# Nanobody designs against a cupin type-2 domain protein

A leucine near the target's C-terminus lay wedged between the starting nanobody's CDR1 and CDR2 loops. The target was a cupin type-2 domain-containing protein from Actinomycetes. All structures and binding outcomes described here were computed, and none was measured at the bench.

Target sequence: MTDPRLTATGDPDAPPGIGWDVIDLPGAPFTVARLSVAPGCTTPIDSHAVTEVWVVARGSGELRYDGAAGIRLTEGDAVRFVPPRTHQLVNDGTETMVVHSVYWLDAR

Starting nanobody: QVQLQESGGGLVQAGGSLRLSCAASGNISSNYFMGWYRQAPGKEREFVAGILRTVTAYADSVKGRFTISRDNAKNTVYLQMNSLKPEDTAVYYCAAHLPSRISDYWGQGTQVTVSS

Co-folded model of the target and the binder:
């Protein structure tokens, strides 16, 4: 019997308090990952050539996007990051914040 | 930790070709974005070409002339540069990146010089 469940692999180089678990999807043009941010932790400022979407699965926090004042994110919210604009997530709460990430490179 | 090493740069006449290689040490999967950037003297670093999984993207100035490819078994990315022009003269940098918290990994660069 074929098992449709996928395996995620953690990144050992993730900063303290930050988890990044990647789901390998051979052949797919996109990647799925799970970002976790411990209470009181802030992700590095990130910028990249890929397009990325976050969907908040658990918790809440502050999104800093392209240097702008914080945007409040909570469960169920979705955001899209347009390359190369910067983004950073701040968990100012008391629970681990969990975000699902889907990222891909737009063909040009 | 990931380390990147570029090779294949050099001097070539306009209209010629070069192939750049970027060998990665450490565990780089197809989930990493890998790409080439270049920087000419006095200019900002600019995107040239990138690959993520099966998808490639190119700067408008190199489309049709440059081709990026990736050999996951060899942990290596290539940039085939054809129909080279003097304005392609730059230091070419290889980069590897996971989104959201891992900083970019960068090679030390390889010089490409295209004479008229």
């Amino acid at each position: 019997m074929t098992d449709p469940r996928l395996t995620a692999t953690g990144d050992p180089d993730a900063p303290p308090g930050i988890g990044w678990d990647v789901i390998d999807l051979p052949g797919a043009p996109f990647t799925v990952a799970r970002l976790s941010v411990a209470p009181g932790c802030t992700t590095p400022i990130d910028s990249h050539a890929v397009t990325e979407v976050w969907v908040v699965a658990r918790g809440s926090g502050e999104l800093r996007y392209d240097g702008a004042a914080g945007i409040r994110l909570t469960e169920g919210d979705a955001v899209r990051f347009v390359p190369p604009r910067t983004h950073q997530l701040v968990n100012d709460g008391t629970e681990t914040m969990v975000v699902h990430s889907v990222y891909w490179l737009d063909a040009r | 930790q990931v380390q990147l090493q570029e090779s294949g740069g050099g001097l070539v006449q306009a209209g010629g070709s070069l192939r750049l290689s970027c060998a990665a040490s450490g565990n780089i999967s197809s989930n990493y974005f890998m790409g080439w950037y270049r920087q000419a003297p006095g200019k900002e670093r600019e995107f040239v070409a990138g690959i993520l999984r099966t998808v490639t993207a190119y700067a408008d100035s190199v489309k049709g002339r440059f081709t990026i490819s990736r050999d996951n078994a060899k942990n290596t990315v290539y940039l085939q540069m054809n129909s080279l022009k003097p304005e392609d003269t730059a230091v070419y940098y290889c980069a590897a990146h996971l989104p959201s918290r891992i900083s970019d990994y960068w090679g030390q660069g390889t010089q490409v010089t295209v004479s008229s």

Numbering is sequential along each chain and follows no antibody scheme. That leucine, target Leu105, met binder Phe33, Leu52, Val55 and Ala57. Target Tyr103 hydrogen-bonded to the backbone of binder Asn31 and, with target Trp20, cradled binder Pro99 in CDR3.

## 1. N31D+A57S

The N31D+A57S variant was predicted to bind the target about as well as the starting design, which was retained. In CDR1, Asp31 preserved asparagine's contacts and added target Thr31. In CDR2, Ser57 stayed against target Leu105 and gained a hydrogen bond to the Asp106 backbone. A salt bridge to target Arg108 appeared while one to Asp24 disappeared, perhaps an even trade.

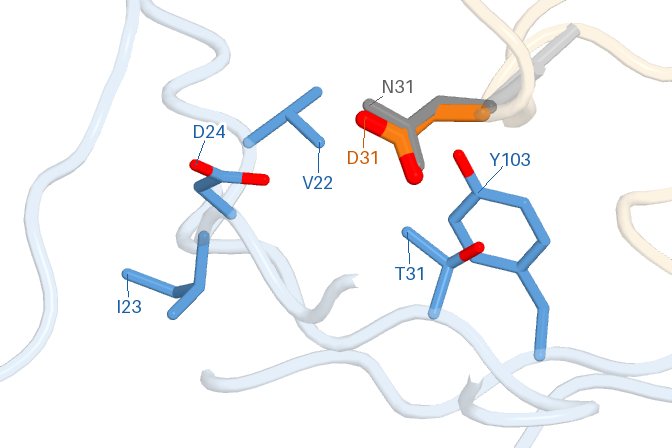
N31D near target Val22, Thr31 and Tyr103, with the old side chain gray, the new one orange and target residues blue. Only one of the repeated predictions is pictured each time, with dashes for its possible hydrogen bonds; a bond that most other predictions lack is treated as absent in the text.

## 2. F33G+I51V

The sequence containing F33G+I51V bound more loosely in the prediction and was dropped. Binder Phe33 had covered target Ala49, Val50 and Leu105, whereas binder Ile51 only grazed Leu105. No reliable binding pose emerged. Stripping the ring from that hydrophobic patch was a plausible cause, though neither mutation was tested alone.

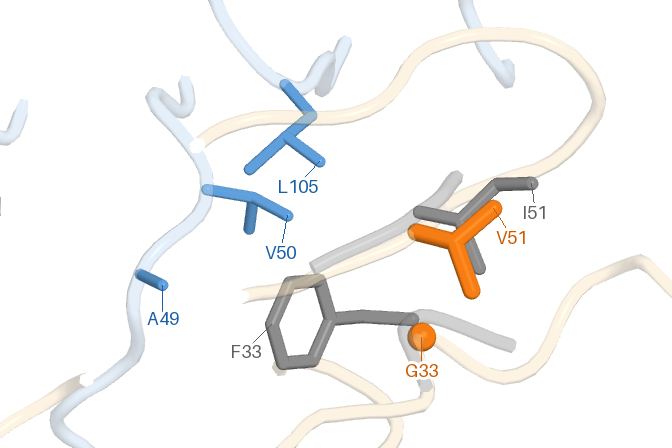
F33G+I51V beside target Ala49, Val50 and Leu105.

## 3. N31V+L52W

For the N31V+L52W variant, predicted affinity declined. Binder Val31 lost asparagine's hold on target Val22 and Tyr103. Binder Trp52 met target Pro29 and Phe30 in place of Tyr103 and Trp104. The nanobody shifted, possibly to accommodate the bulky indole, and its Pro99 left target Trp20 and Tyr103.

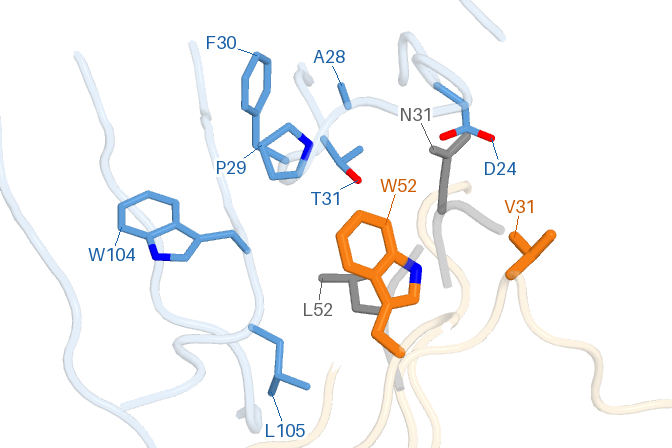
N31V+L52W among target Asp24, Pro29, Phe30 and Leu105.

## 4. I51L+Y58M

The I51L+Y58M variant was expected to bind about equally, so the starting design stayed. Both CDR2 positions only brushed the target before and after, at Leu105 and Arg108 respectively, which may explain their tolerance.

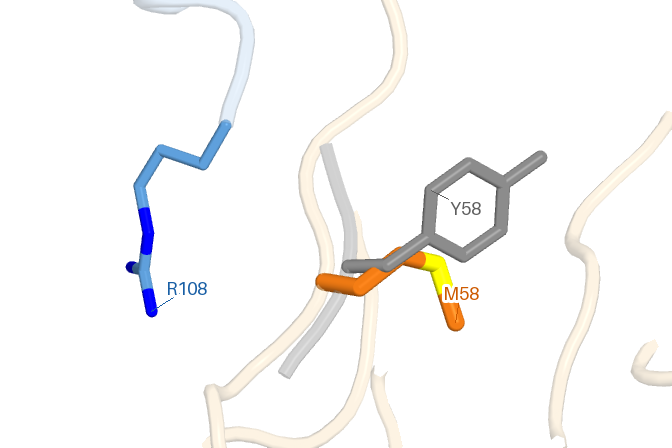
Y58M next to target Arg108.

## 5. A57P+R101E

The sequence containing A57P+R101E was computed to bind far more loosely, with no dependable pose. Binder Ala57 had touched target Leu105, and binder Arg101 had touched target Pro44. Proline may have strained the CDR2 backbone, or glutamate may have been repelled by the target aspartates around CDR3.

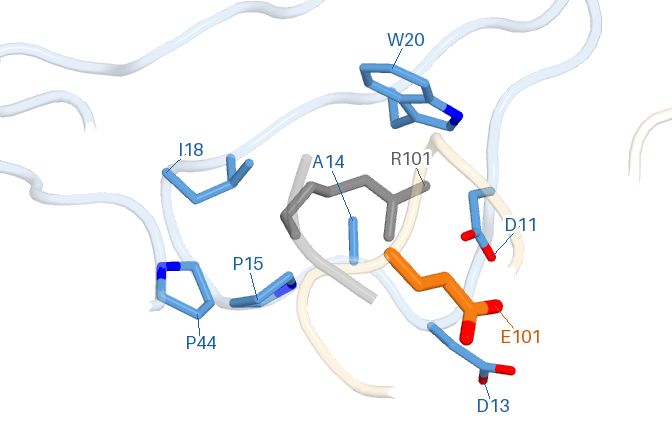
R101E overlaid on the earlier design's pose, near target Asp11, Asp13 and Pro44.

## 6. A57Y+P99L

For the A57Y+P99L variant, modelled affinity fell sharply, and the nanobody could not be placed with confidence. Tyrosine may have crowded target Leu105 where alanine had fitted. Leucine also removed the rigid proline ring that had rested on target Trp20 and Tyr103, possibly loosening CDR3.

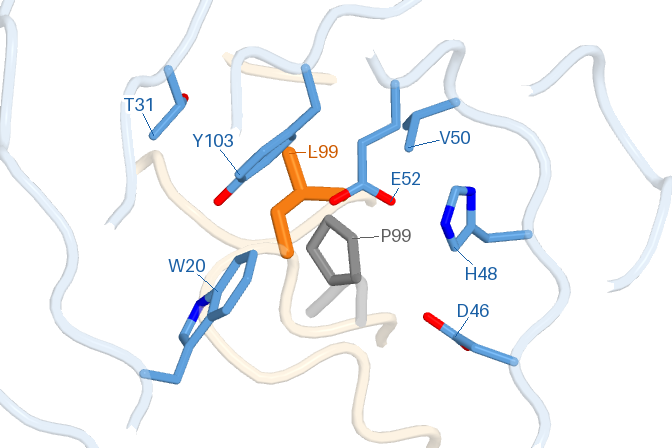
P99L overlaid on the earlier design's pose, amid target Trp20, His48 and Tyr103.

## 7. L52F+L98M

The L52F+L98M variant was predicted to bind better and became the best design so far. Binder Phe52 kept leucine's contacts with target Tyr103, Trp104 and Leu105 and added Phe30. Binder Met98, like its predecessor, made only glancing contact. A phenyl ring plausibly filled this aromatic corner better than leucine, without tryptophan's bulk, but its contribution was not isolated.

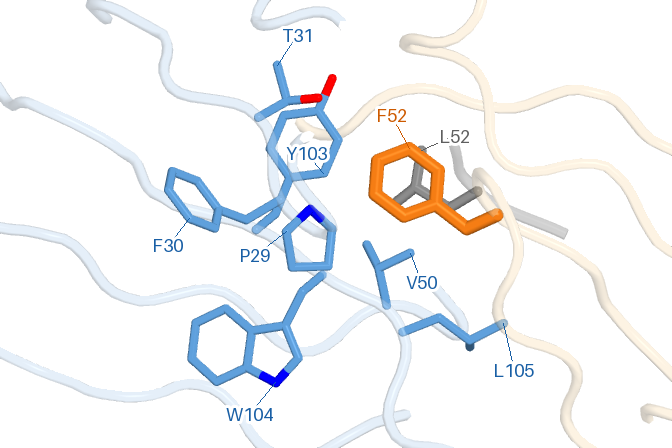
L52F with target Phe30, Tyr103, Trp104 and Leu105.

## 8. N31Q+T56P

The sequence containing N31Q+T56P was modelled as binding more loosely than the best design so far. Binder Gln31 hydrogen-bonded to target Asp24 but gave up asparagine's bonds to Thr31 and Tyr103, suggesting it was too long. Binder position 56 remained peripheral, although proline could have altered CDR2.

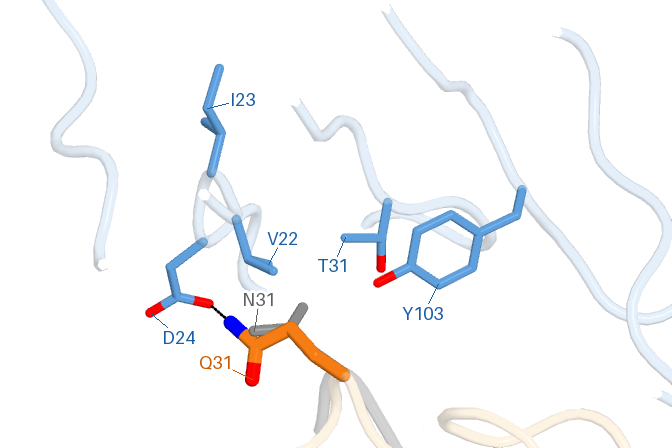
N31Q near target Asp24, Thr31 and Tyr103.

## 9. P99L+R101G

For the P99L+R101G variant, computed affinity declined. Binder Leu99 lacked proline's contacts with target Trp20 and Glu52. Binder Gly101 retained a backbone hydrogen bond to target Asp46 but lost arginine's grip on Ile45. Binder Asp104 also came close to target Asp46, a likely repulsion, and binder Asn31 lost its hydrogen bonds.

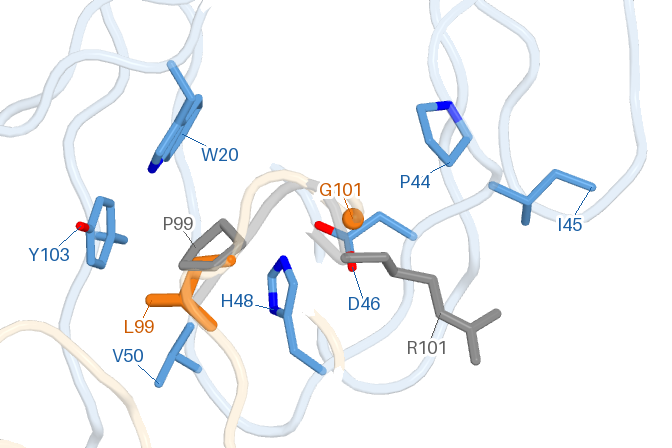
P99L+R101G beside target Trp20, Ile45, Asp46 and Tyr103.

## 10. N31L+F33M

The N31L+F33M variant was predicted to bind much worse. Binder Leu31, whose side chain cannot hydrogen-bond, merely skimmed target Asp24, where asparagine had bonded to target Thr31 and Tyr103. Binder Met33 still covered target Ala49 and Val50 but missed Leu105. Either CDR1 loss could have mattered.

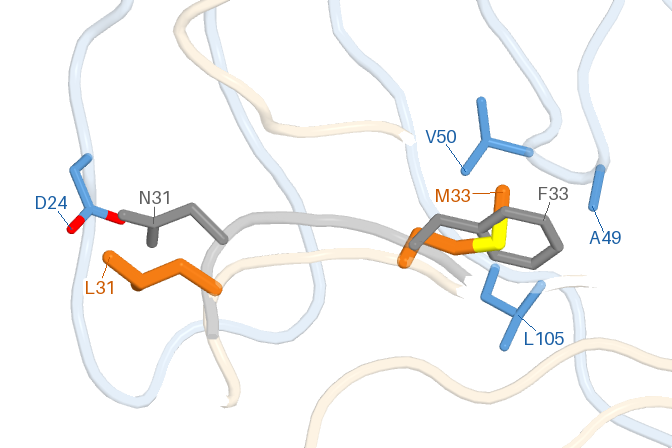
N31L+F33M near target Asp24, Ala49, Val50 and Leu105, with the old binder overlaid on the new pose.

## 11. R53K+Y58N

The sequence containing R53K+Y58N was predicted to bind more tightly, and both mutations were carried forward. Binder Arg53 had formed a salt bridge with target Asp24 and hydrogen bonds to Leu25, Ala28 and Thr31. Lys53 bonded to the target backbone at Ala28 and Phe30, while binder position 58 still hardly reached target Arg108. These contacts did not explain the gain.

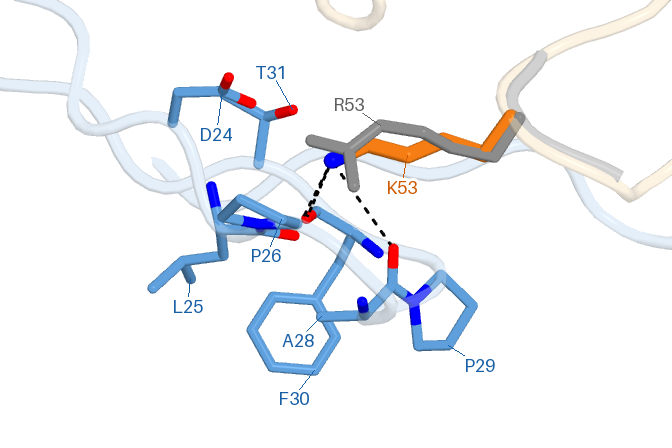
R53K alongside target Asp24, Ala28, Pro29 and Phe30.

## 12. K53L+A57H

For the K53L+A57H variant, predicted affinity dropped steeply. Binder Leu53 lay against target Pro29 and Phe30 but could not replace lysine's hydrogen bonds, suggesting that this loop favored a donor. Binder His57 gained a bond to the target Asp106 backbone, while binder Asn31 lost its bond to target Tyr103.

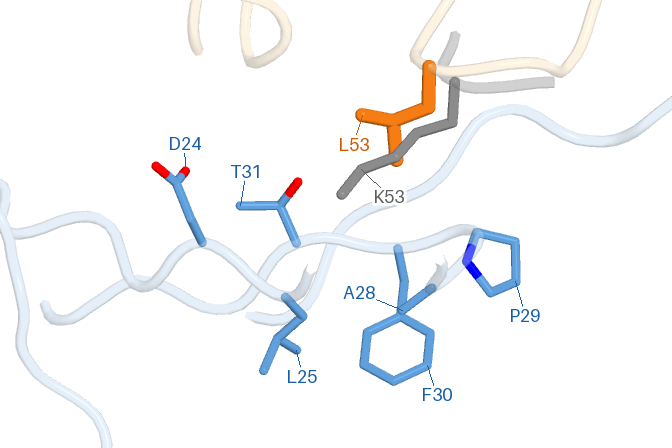
K53L near target Ala28, Pro29 and Phe30.

## 13. N31M+T56W

The N31M+T56W variant was expected to bind worse. Binder Met31 preserved the backbone bond to target Tyr103 but lost asparagine's bond to Thr31, and binder Trp56 remained as peripheral as threonine. The backbone bond alone may have been insufficient at position 31.

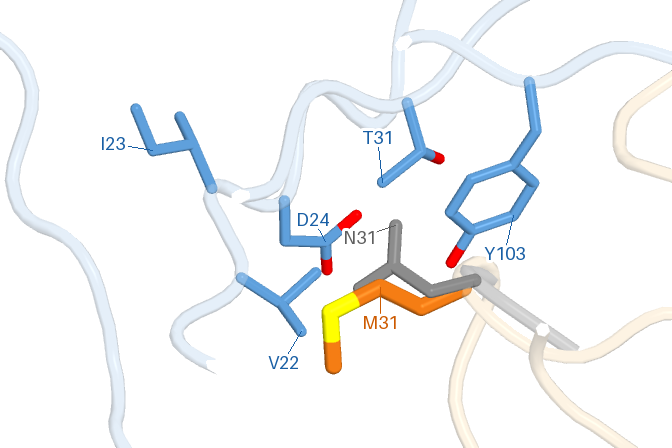
N31M with target Val22, Asp24, Thr31 and Tyr103.

## 14. N31S+A57D

The sequence containing N31S+A57D bound with roughly unchanged tightness in the model and was not adopted. Binder Ser31 kept hydrogen bonds to target Thr31 and Tyr103 and added Asp24, but left Val22. Binder Asp57 traded contact with target Leu105 for a salt bridge to Arg108. Polar gains may have offset lost hydrophobic packing.

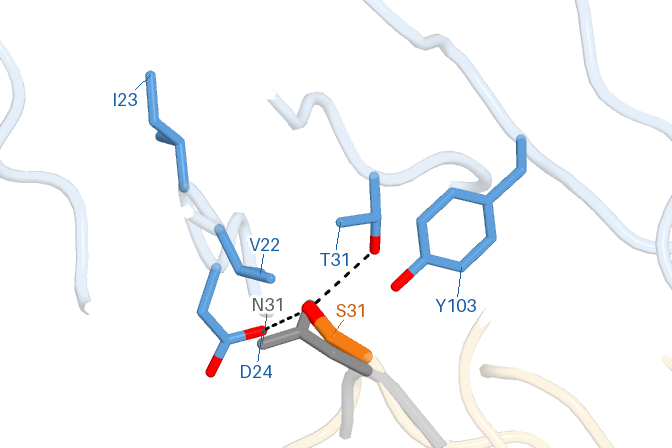
N31S beside target Val22, Asp24, Thr31 and Tyr103.

## 15. G50I+I51F

For the G50I+I51F variant, modelled affinity declined. In CDR2, Ile50 pressed against target Ala49 and Leu105, where glycine had made little contact, while binder Phe51 stayed marginal. Binder Phe33 lost those same target residues, suggesting that the added side chain displaced it.

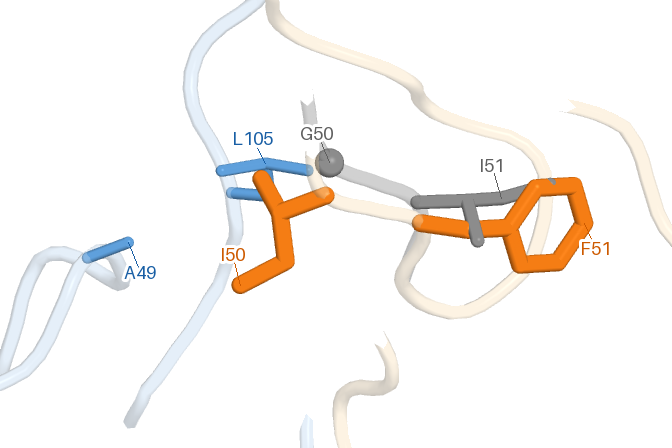
G50I+I51F next to target Ala49 and Leu105.

## 16. F52G+P99F

The F52G+P99F variant was computed to bind far worse and yielded no trustworthy pose. Glycine removed the binder ring that had met target Phe30, Tyr103, Trp104 and Leu105. Phenylalanine may also have been too large for proline's niche by target Trp20 and Tyr103.

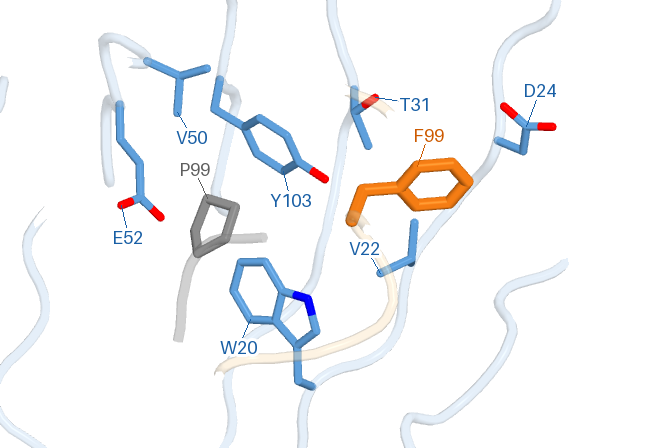
P99F overlaid on the earlier design's pose, among target Trp20, Glu52 and Tyr103.

## 17. N31S+H97Y

The sequence containing N31S+H97Y was predicted to bind more tightly and was kept. In CDR3, His97 had lacked a stable contact, whereas Tyr97 leaned on target His48 and hydrogen-bonded to the Ala49 backbone. Binder Ser31 bonded to target Asp24 in place of Thr31 and retained Tyr103. Tyrosine's longer reach plausibly helped, but neither mutation was tested alone.

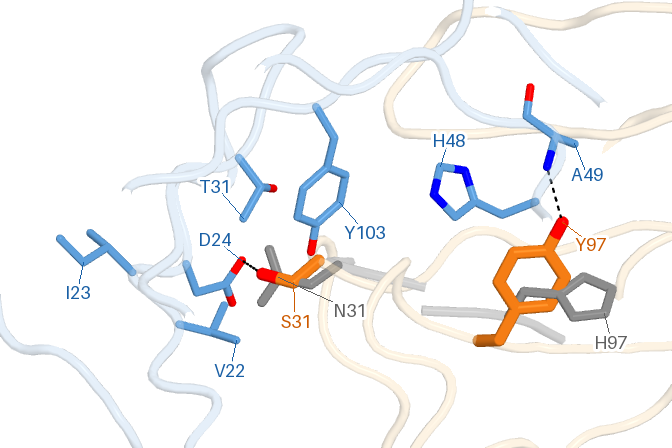
N31S+H97Y with target Asp24, His48, Ala49 and Tyr103.

## What the predictions favored

Design 17 was the best overall, with far better predicted binding than the start. It carried N31S+L52F+R53K+Y58N+H97Y+L98M.

Final nanobody: QVQLQESGGGLVQAGGSLRLSCAASGNISSSYFMGWYRQAPGKEREFVAGIFKTVTANADSVKGRFTISRDNAKNTVYLQMNSLKPEDTAVYYCAAYMPSRISDYWGQGTQVTVSS

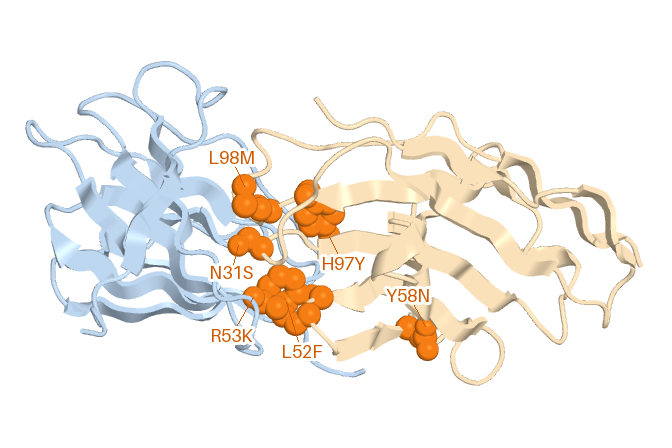
The whole final complex, with the target pale blue, the binder pale orange and side chains that differ from the start as orange spheres.

Because mutations came in pairs, preferences at single positions remained inferences. The predictions favored a hydrophobic core, with binder Phe33 and Phe52 around target Leu105 and compact binder Pro99 against target Trp20 and Tyr103. Around that core they favored hydrogen-bonding side chains on the binder: a short polar residue at 31, lysine at 53, tyrosine at 97 and the original arginine at 101.

Designs fared worse with hydrophobic or longer side chains at binder position 31, added bulk at 50, tryptophan or glycine at 52, leucine at 53, or any tested replacement of Phe33, Pro99 or Arg101. Position 57 tolerated serine and aspartate, while proline, tyrosine and histidine appeared only in designs with much weaker predicted binding, so a small residue there looked safest.